# Side-chain changes in a nanobody against a Mesorhizobium TetR-like protein

The surface covered by the binder lay mainly near the start of the target chain, along a loop and the helix after it, and extended to a second helix. The target was a TetR-like C-terminal domain-containing protein from an unclassified Mesorhizobium, and the binder was a 125-residue nanobody (VHH).

Target sequence: AGKPAIYRWWPSKAALLLEVYQRQKRVEVPDTGRLEEDLVGFLKNLFTHWRETSSGSVFRSLIAEAQSDETAAAALADYSLGRRSHTGQIIERAKARGEIPAGVDSAVVADLIASFAWRHLLTNRLDEDEAAIGKAVNYVMRGIAAPAP

Starting binder, the first lead: EVQLVESGGGLVQPGGSLRLSCAASGVTLDILAMGWFRQAPGKGREFVATHGPILGKERTNYADSVKGRFTISRDNAGNSVYLQMNSLRAEDTAVYYCLFFMVDLTRGIRFIEYWGQGTQVTVSS

Predicted structure:
């Protein structure tokens, strides 16, 4: 059988999955003015969103497709850089308000947070409780917090 | 249940124009793209035009044989798609089918193509 008609608009299944994923409602990032609370809230909201909607299944499938399709891998990599930048802006705001040192590498912190989330998604552990999420964020915060006066 | 109803086909002289319409009813899924295909007697179904993706940067795409003569469009609600066919030729004689491409996210990920029943276009002197 021939290529389905819709592939005239999407070069791969992963590109289609990414478009579907990006259209779904954005995960709300809390803006309490405290970075630790905002990161915990973000992860909690992300895990809830991934668990309670199709978005987790869609993203998991997208990652799987990207492992065997170079065009899909490039699209996922590009998407991931955009998300890294977005999460990095949250950390940049904390630097601007003096909450963490100006020398903190926001992109690396964003990668650590994303890595924690992706691991839970890929191992189907989206029901992690808030206390465990809090510990993970606290360990990151200990590494980036300003020294006590 | 999704149902697609084509209209606007008929008999037309070479050089004439027709406007095909396709209305979708019973739509509860996200529409990702819409399009038109055609099938002449004794031939396979061939691509004519697409409009989409609806969820991303929208584009139109046309078969080389119809570029500059046919225009695909949709209504603002997104449940109807149209094909304006100008400068018609005998070679355009075919049954024209509309396509809606949808996604069902309620139990995993299902991509679904819905096809209409077709409308006959006959270009004859």
């Amino acid at each position: 059988a021939g290529k389905p008609a819709i592939y005239r608009w999407w070069p791969s299944k992963a590109a289609l999955l990414l478009e579907v994923y990006q259209r779904q409602k954005r995960v709300e990032v809390p803006d309490t003015g405290r970075l630790e609370e905002d990161l915990v809230g973000f992860l909690k909201n992300l895990f809830t969103h991934w668990r309670e909607t199709s978005s987790g299944s869609v993203f998991r499938s997208l990652i799987a497709e990207a492992q065997s399709d170079e065009t899909a891998a490039a699209a996922l990599a590009d998407y991931s850089l955009g998300r890294r930048s977005h999460t990095g802006q949250i950390i940049e705001r904390a630097k601007a308000r003096g909450e963490i040192p100006a020398g903190v590498d926001s992109a690396v912190v964003a990668d650590l947070i994303a890595s924690f989330a992706w691991r839970h998604l890929l191992t189907n552990r989206l029901d992690e409780d808030e206390a465990a999420i809090g510990k993970a964020v606290n360990y990151v915060m200990r590494g980036i917090a300003a020294p006590a006066p | 249940e999704v149902q697609l109803v084509e209209s606007g086909g008929g008999l037309v002289q070479p050089g004439g124009s027709l406007r095909l319409s396709c209305a979708a009813s019973g739509v509860t899924l996200d529409i990702l793209a819409m399009g038109w295909f055609r099938q002449a007697p004794g031939k396979g179904r061939e691509f004519v035009a697409t409009h989409g993706p609806i969820l991303g940067k929208e584009r139109t795409n046309y078969a080389d044989s119809v570029k500059g003569r046919f225009t695909i469009s949709r209504d603002n609600a997104g449940n109807s798609v149209y094909l304006q066919m100008n400068s018609l030729r005998a070679e355009d004689t075919a049954v024209y089918y509309c396509l809606f491409f949808m996604v069902d996210l309620t139990r995993g990920i299902r991509f679904i193509e819905y096809w209409g029943q077709g409308t006959q276009v006959t270009v004859s002197s």

All structures and binding effects described here were computed, not measured. Residues are numbered sequentially along each chain rather than by an antibody scheme.

## L55V and L105G

The L55V/L105G candidate was predicted to bind less tightly than the starting design. Binder L55 in CDR2 had rested against target R23, and binder L105 in CDR3 against target S54 and V58. Shortening both leucines probably removed useful nonpolar surface, although the candidate could not be placed reliably on the target.

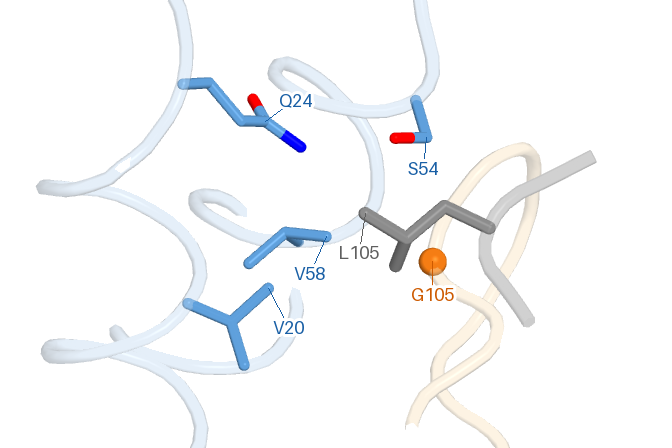
L105G overlaid on the earlier design's pose, with the old side chain gray, the new one orange, and target V20, Q24, S54 and V58 blue. Only one of the repeated predictions is pictured each time, with dashes for its possible hydrogen bonds; the text counts only contacts that most of the models share.

## G52Y and F101L

Relative to the current lead, G52Y with F101L made a better predicted binder, and both changes were carried forward. In CDR2, G52 had made no steady contact, whereas tyrosine reached target P11. In CDR3, leucine at 101 kept target L16 and exchanged target I6 for W10.

The pose shifted, bringing binder T50 against target W10, while binder L55 met target L18 and formed a backbone hydrogen bond to target E19. Either change, or both, could have produced the gain.

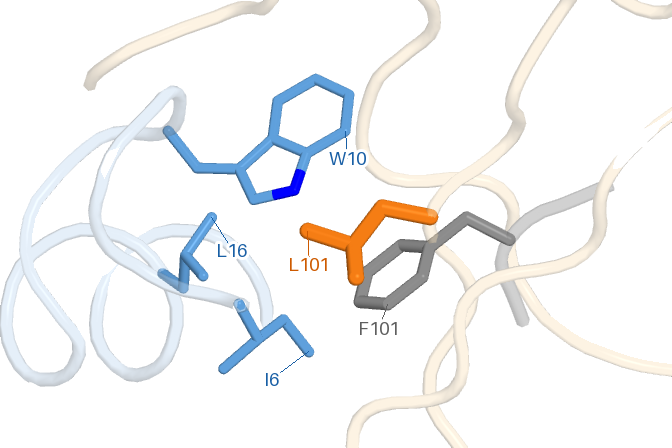
F101L with target I6, W10 and L16.

## Y52E and E113F

The Y52E/E113F candidate lost predicted affinity and was set aside. Glutamate at binder 52 still touched target P11, but offered no ring to lie against the proline. In CDR3, phenylalanine at 113 kept target I6 and added Y7, while giving up a hydrogen bond to target W10. This pair alone did not show which loss mattered.

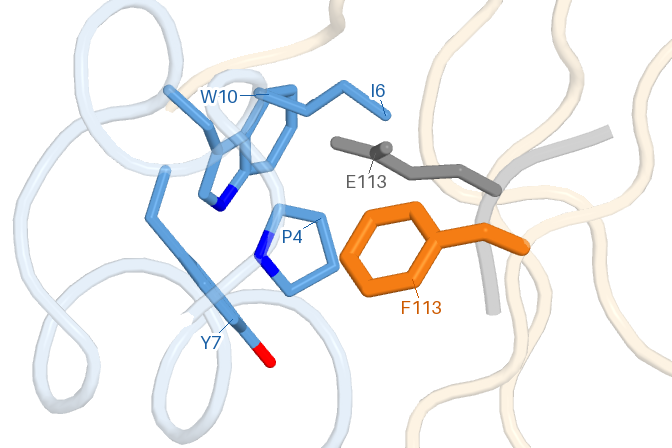
E113F with target P4, I6, Y7 and W10.

## L32P and F111S

The modelled interaction of the L32P/F111S candidate was far weaker than that of the current lead. Binder L32 in CDR1 had covered target L16 and V20, and binder F111 in CDR3 had covered target Y7, L16 and L17. No dependable pose emerged. Serine probably left this hydrophobic patch uncovered, and proline may also have distorted CDR1.

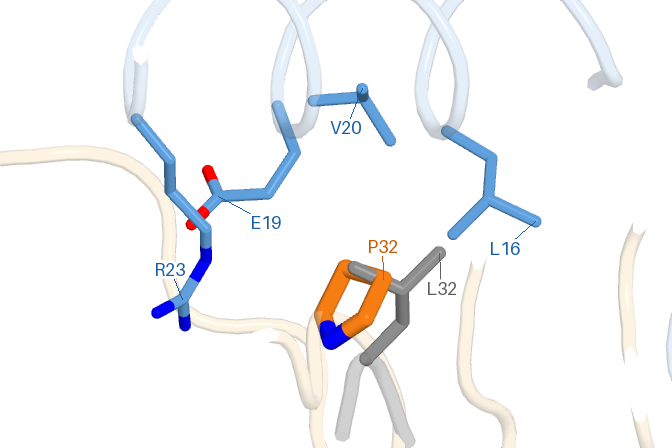
L32P with target L16, E19, V20 and R23.

## T50S and L99K

With T50S and L99K, the binder was predicted to hold the target about as tightly, and the current lead stood. Serine at binder 50 only grazed target W9 and W10, where threonine had packed. Lysine at binder 99 preserved the contact with target W10, plausibly through its long aliphatic stem. Elsewhere, binder L105 gained target V58 and binder V103 lost target V20, so small effects may have cancelled.

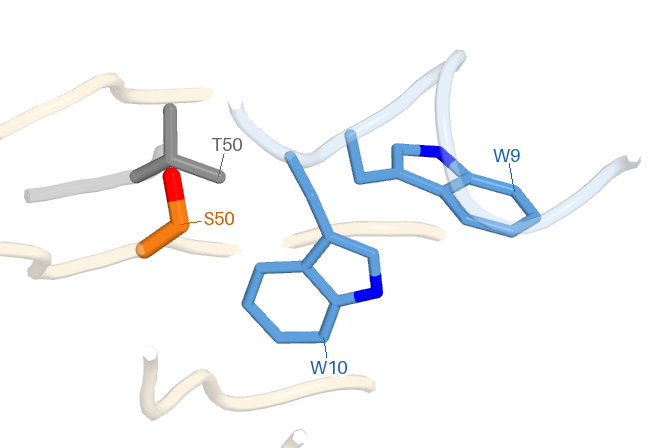
T50S with target W9 and W10.

## I31T and E113F

The I31T/E113F candidate was computed to bind about as tightly as the current lead and was not adopted. Binder 31 kept its hydrogen bond to target R23, a backbone interaction that needed no particular side chain. Binder F113 stayed against target I6 but lost the bond to target W10. Tolerance of E113F here pointed to Y52E as the costlier change in the earlier pair, unless I31T was compensating.

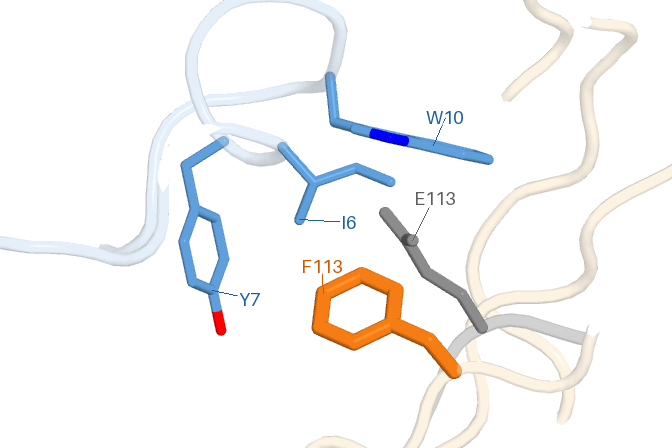
E113F with target I6, Y7 and W10.

## Y52Q and L55F

Compared with the current lead, Y52Q and L55F gave a poorer predicted binder. Binder Q52 left target P11 for W9 and W10, hydrogen bonding to the W9 backbone. Binder F55 touched target A15, L18 and A75 but lacked the backbone bond to target E19.

New contacts formed elsewhere, yet binder T50 and L99 both lost target W10, and binder L101 lost target L16. The additions apparently did not make up for that central packing.

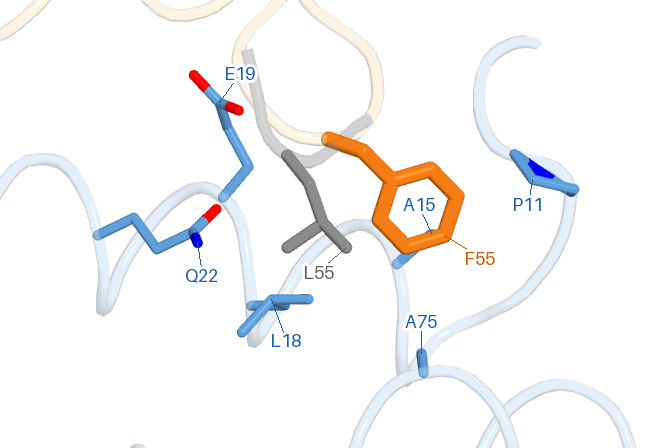
L55F with target A15, L18, E19 and A75.

## P53R and E113D

The P53R/E113D candidate gained predicted affinity and became the current lead. Binder P53 had leaned on target E19, whereas arginine only brushed target E19 and R23. The shorter aspartate at binder 113 kept the hydrogen bond to target W10 and released target I6.

Binder I54 gained packing against target A15, and binder L55 against target E19. Removing the proline may have let CDR2 settle against the helix, but neither change was tested alone.

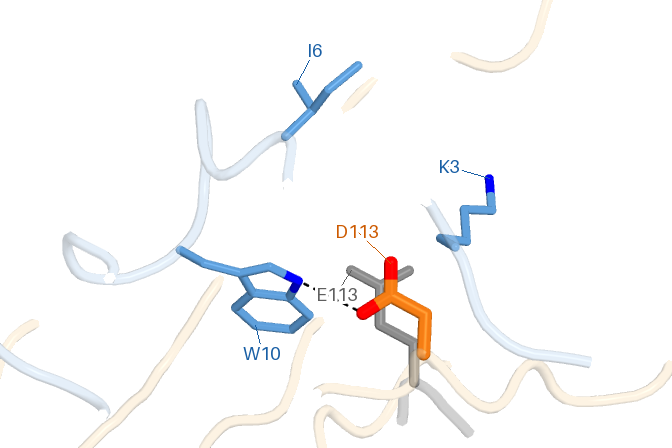
E113D with target K3, I6 and W10.

## D30S and Y52V

The computed interaction of the D30S/Y52V candidate fell far below that of the current lead. Binder D30 had made only marginal contact with target R23, while binder Y52 had sat against target P11. The candidate's pose was too uncertain to interpret, but a valine too short to replace the tyrosine ring seemed the likelier cause.

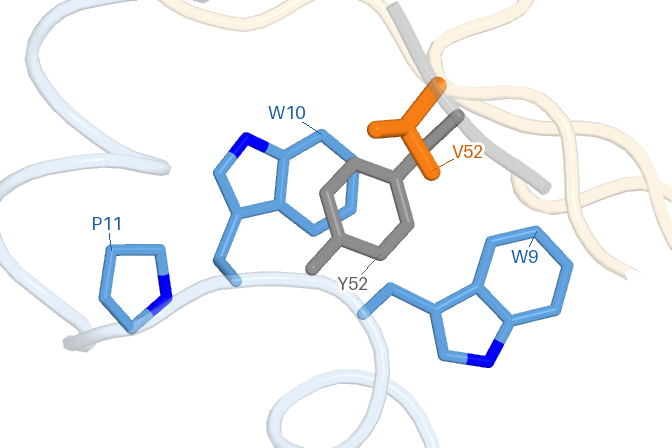
Y52V with target W9, W10 and P11.

## Y52I and L99W

With Y52I and L99W, the modelled binder appeared to bind far less tightly. Binder 52 left target P11 and binder 99 left target W10, both landing on target W9. Binder A33 and T50 also lost target W10, and binder L32 moved from target L16 to W10 and R23. The bulky tryptophan, the missing tyrosine or both may have pushed the interface out of register.

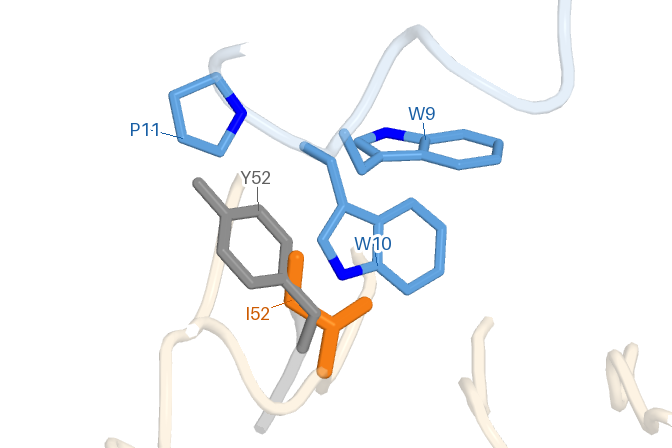
Y52I with target W9, W10 and P11.

## I54V and L99W

The I54V/L99W candidate was predicted to bind far less tightly than the current lead. Binder I54 had spanned target P11, A15 and E19, and binder L99 had adjoined target W10. No trustworthy pose was obtained. A second large loss involving L99W suggested that tryptophan crowded this site, though trimming I54 may have contributed.

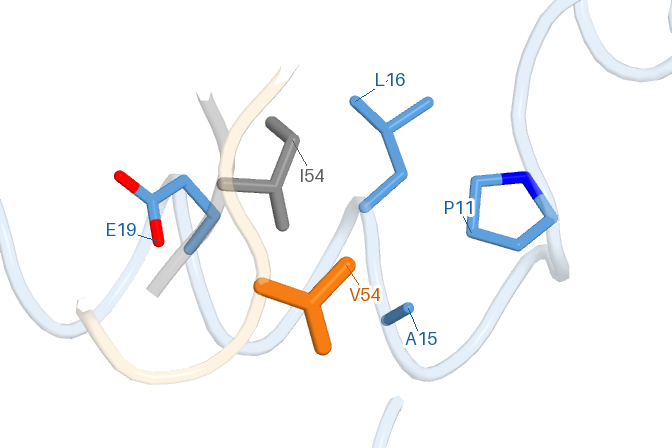
I54V with target P11, A15, L16 and E19.

## R53D and D113F

Relative to the current lead, R53D and D113F made a much poorer predicted binder. Binder D53 lay at the edge of target E19, where like charges could repel. Consistent with this, binder I54 and L55 both lost their packing against that glutamate. Binder F113 touched target W10 without the hydrogen bond. Phenylalanine had been tolerated there once, which cast suspicion on R53D without isolating it.

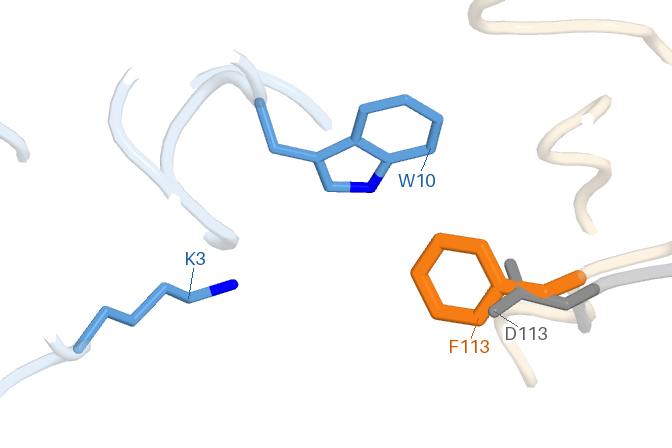
D113F with target K3 and W10.

## D30V and L55I

The D30V/L55I candidate was expected to lose affinity. Binder 30 remained barely in reach of target R23. Isoleucine at binder 55 retained target L18 and the backbone bond to E19, but traded packing on target A15 and E19 for Q22.

Binder R53 formed a salt bridge with target E19 while nearing the like-charged target R23, and binder D113 lost its bond to target W10. Branching close to the backbone may have suited position 55 poorly.

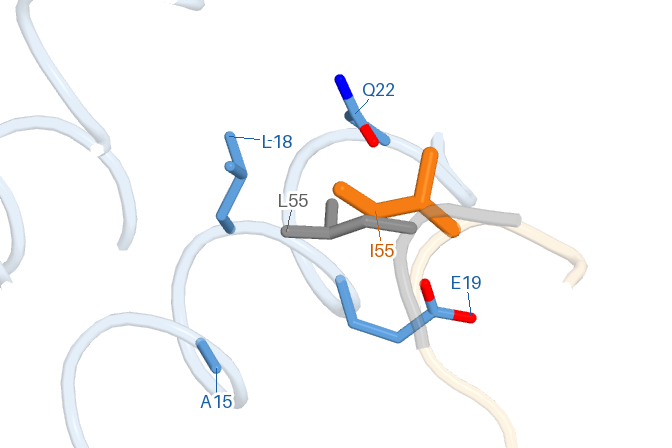
L55I with target A15, L18, E19 and Q22.

## L99Q and I109T

The predicted interaction of the L99Q/I109T candidate weakened greatly against the current lead. Binder Q99 stayed on target W10 and even added a hydrogen bond to it. In CDR3, threonine at 109 kept target L17 but lost V58. Binder I54 and L55 also lost packing on target E19. Placing two polar groups against hydrophobic surface probably cost more than the new bond returned.

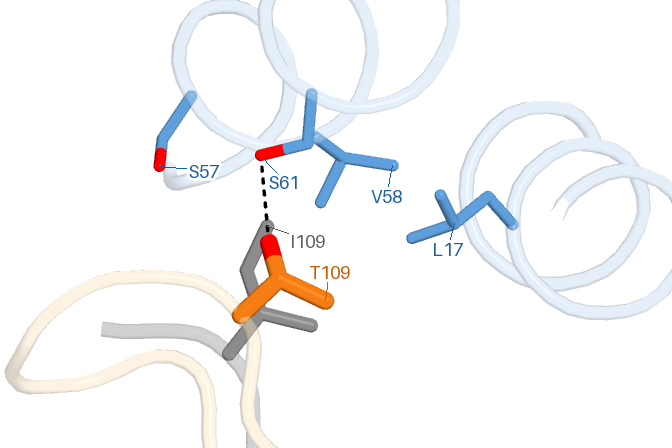
I109T with target L17, S57, V58 and S61.

## M34K and I109V

With M34K and I109V, the binder was predicted to bind more tightly, and both changes were kept. Lysine at 34 in CDR1, like methionine, only skimmed target W10. Valine at binder 109 preserved both contacts, with target L17 and V58. These unchanged contacts did not explain the gain. It may have come from a subtle resettling, as binder I54 reached target L16 and binder F111 reached target K13 and V20.

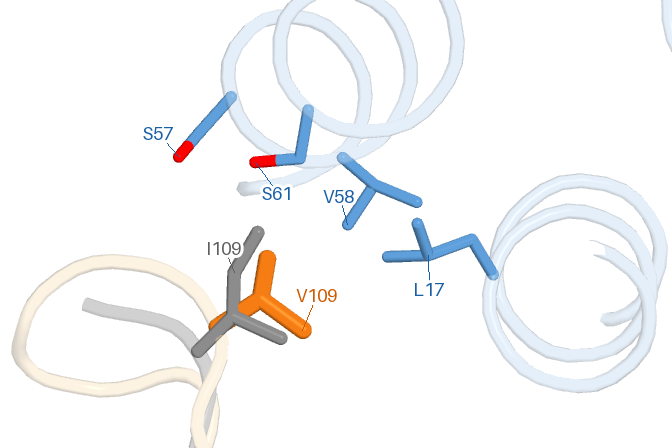
I109V with target L17, S57, V58 and S61.

## M34K, G52Y, P53R, F101L, I109V and E113D together

The best design overall carried these six changes. It was predicted to bind far better than the starting design, and its interface was modelled with confidence.

Final binder: EVQLVESGGGLVQPGGSLRLSCAASGVTLDILAKGWFRQAPGKGREFVATHYRILGKERTNYADSVKGRFTISRDNAGNSVYLQMNSLRAEDTAVYYCLFLMVDLTRGVRFIDYWGQGTQVTVSS

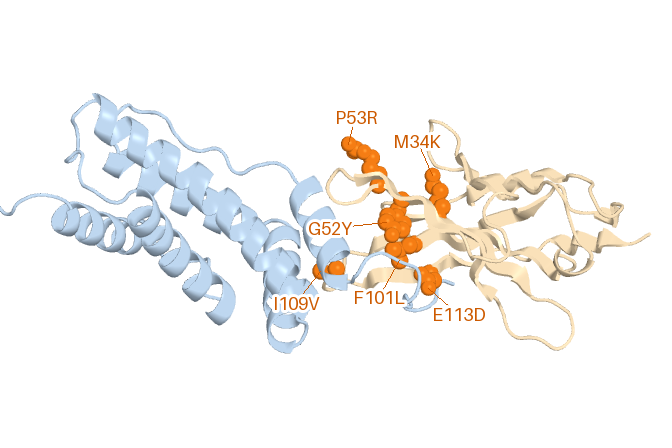
The whole final complex, with the target pale blue, the binder pale orange and side chains that differ from the start as orange spheres.

## What the target wanted from a binder

The predictions favored broad hydrophobic cover of target W9, W10 and P11 and of the helical face bearing L16, L17 and V20. Binder A33, T50, L99 and L101 surrounded target W10, with framework F37 and F47 against target W9. Binder L32, L105 and F111 covered the helical face, and a nonpolar residue at binder 109, valine in the best design, bridged target L17 and V58.

In CDR2, the predictions favored tyrosine at 52 against target P11, with I54 and L55 along the helix around target A15 and E19. Polar anchors included backbone bonds from binder 31, 55, 111 and 113, and a bond from binder D113 to target W10.

Because changes came in pairs, preferences at single positions remained inferences. The predictions argued against replacing binder Y52 or L55, putting tryptophan at binder 99, or placing an acid at binder 53 near target E19. They also disfavored candidates with proline at binder 32, glycine at 105, or small polar side chains at 109 or 111.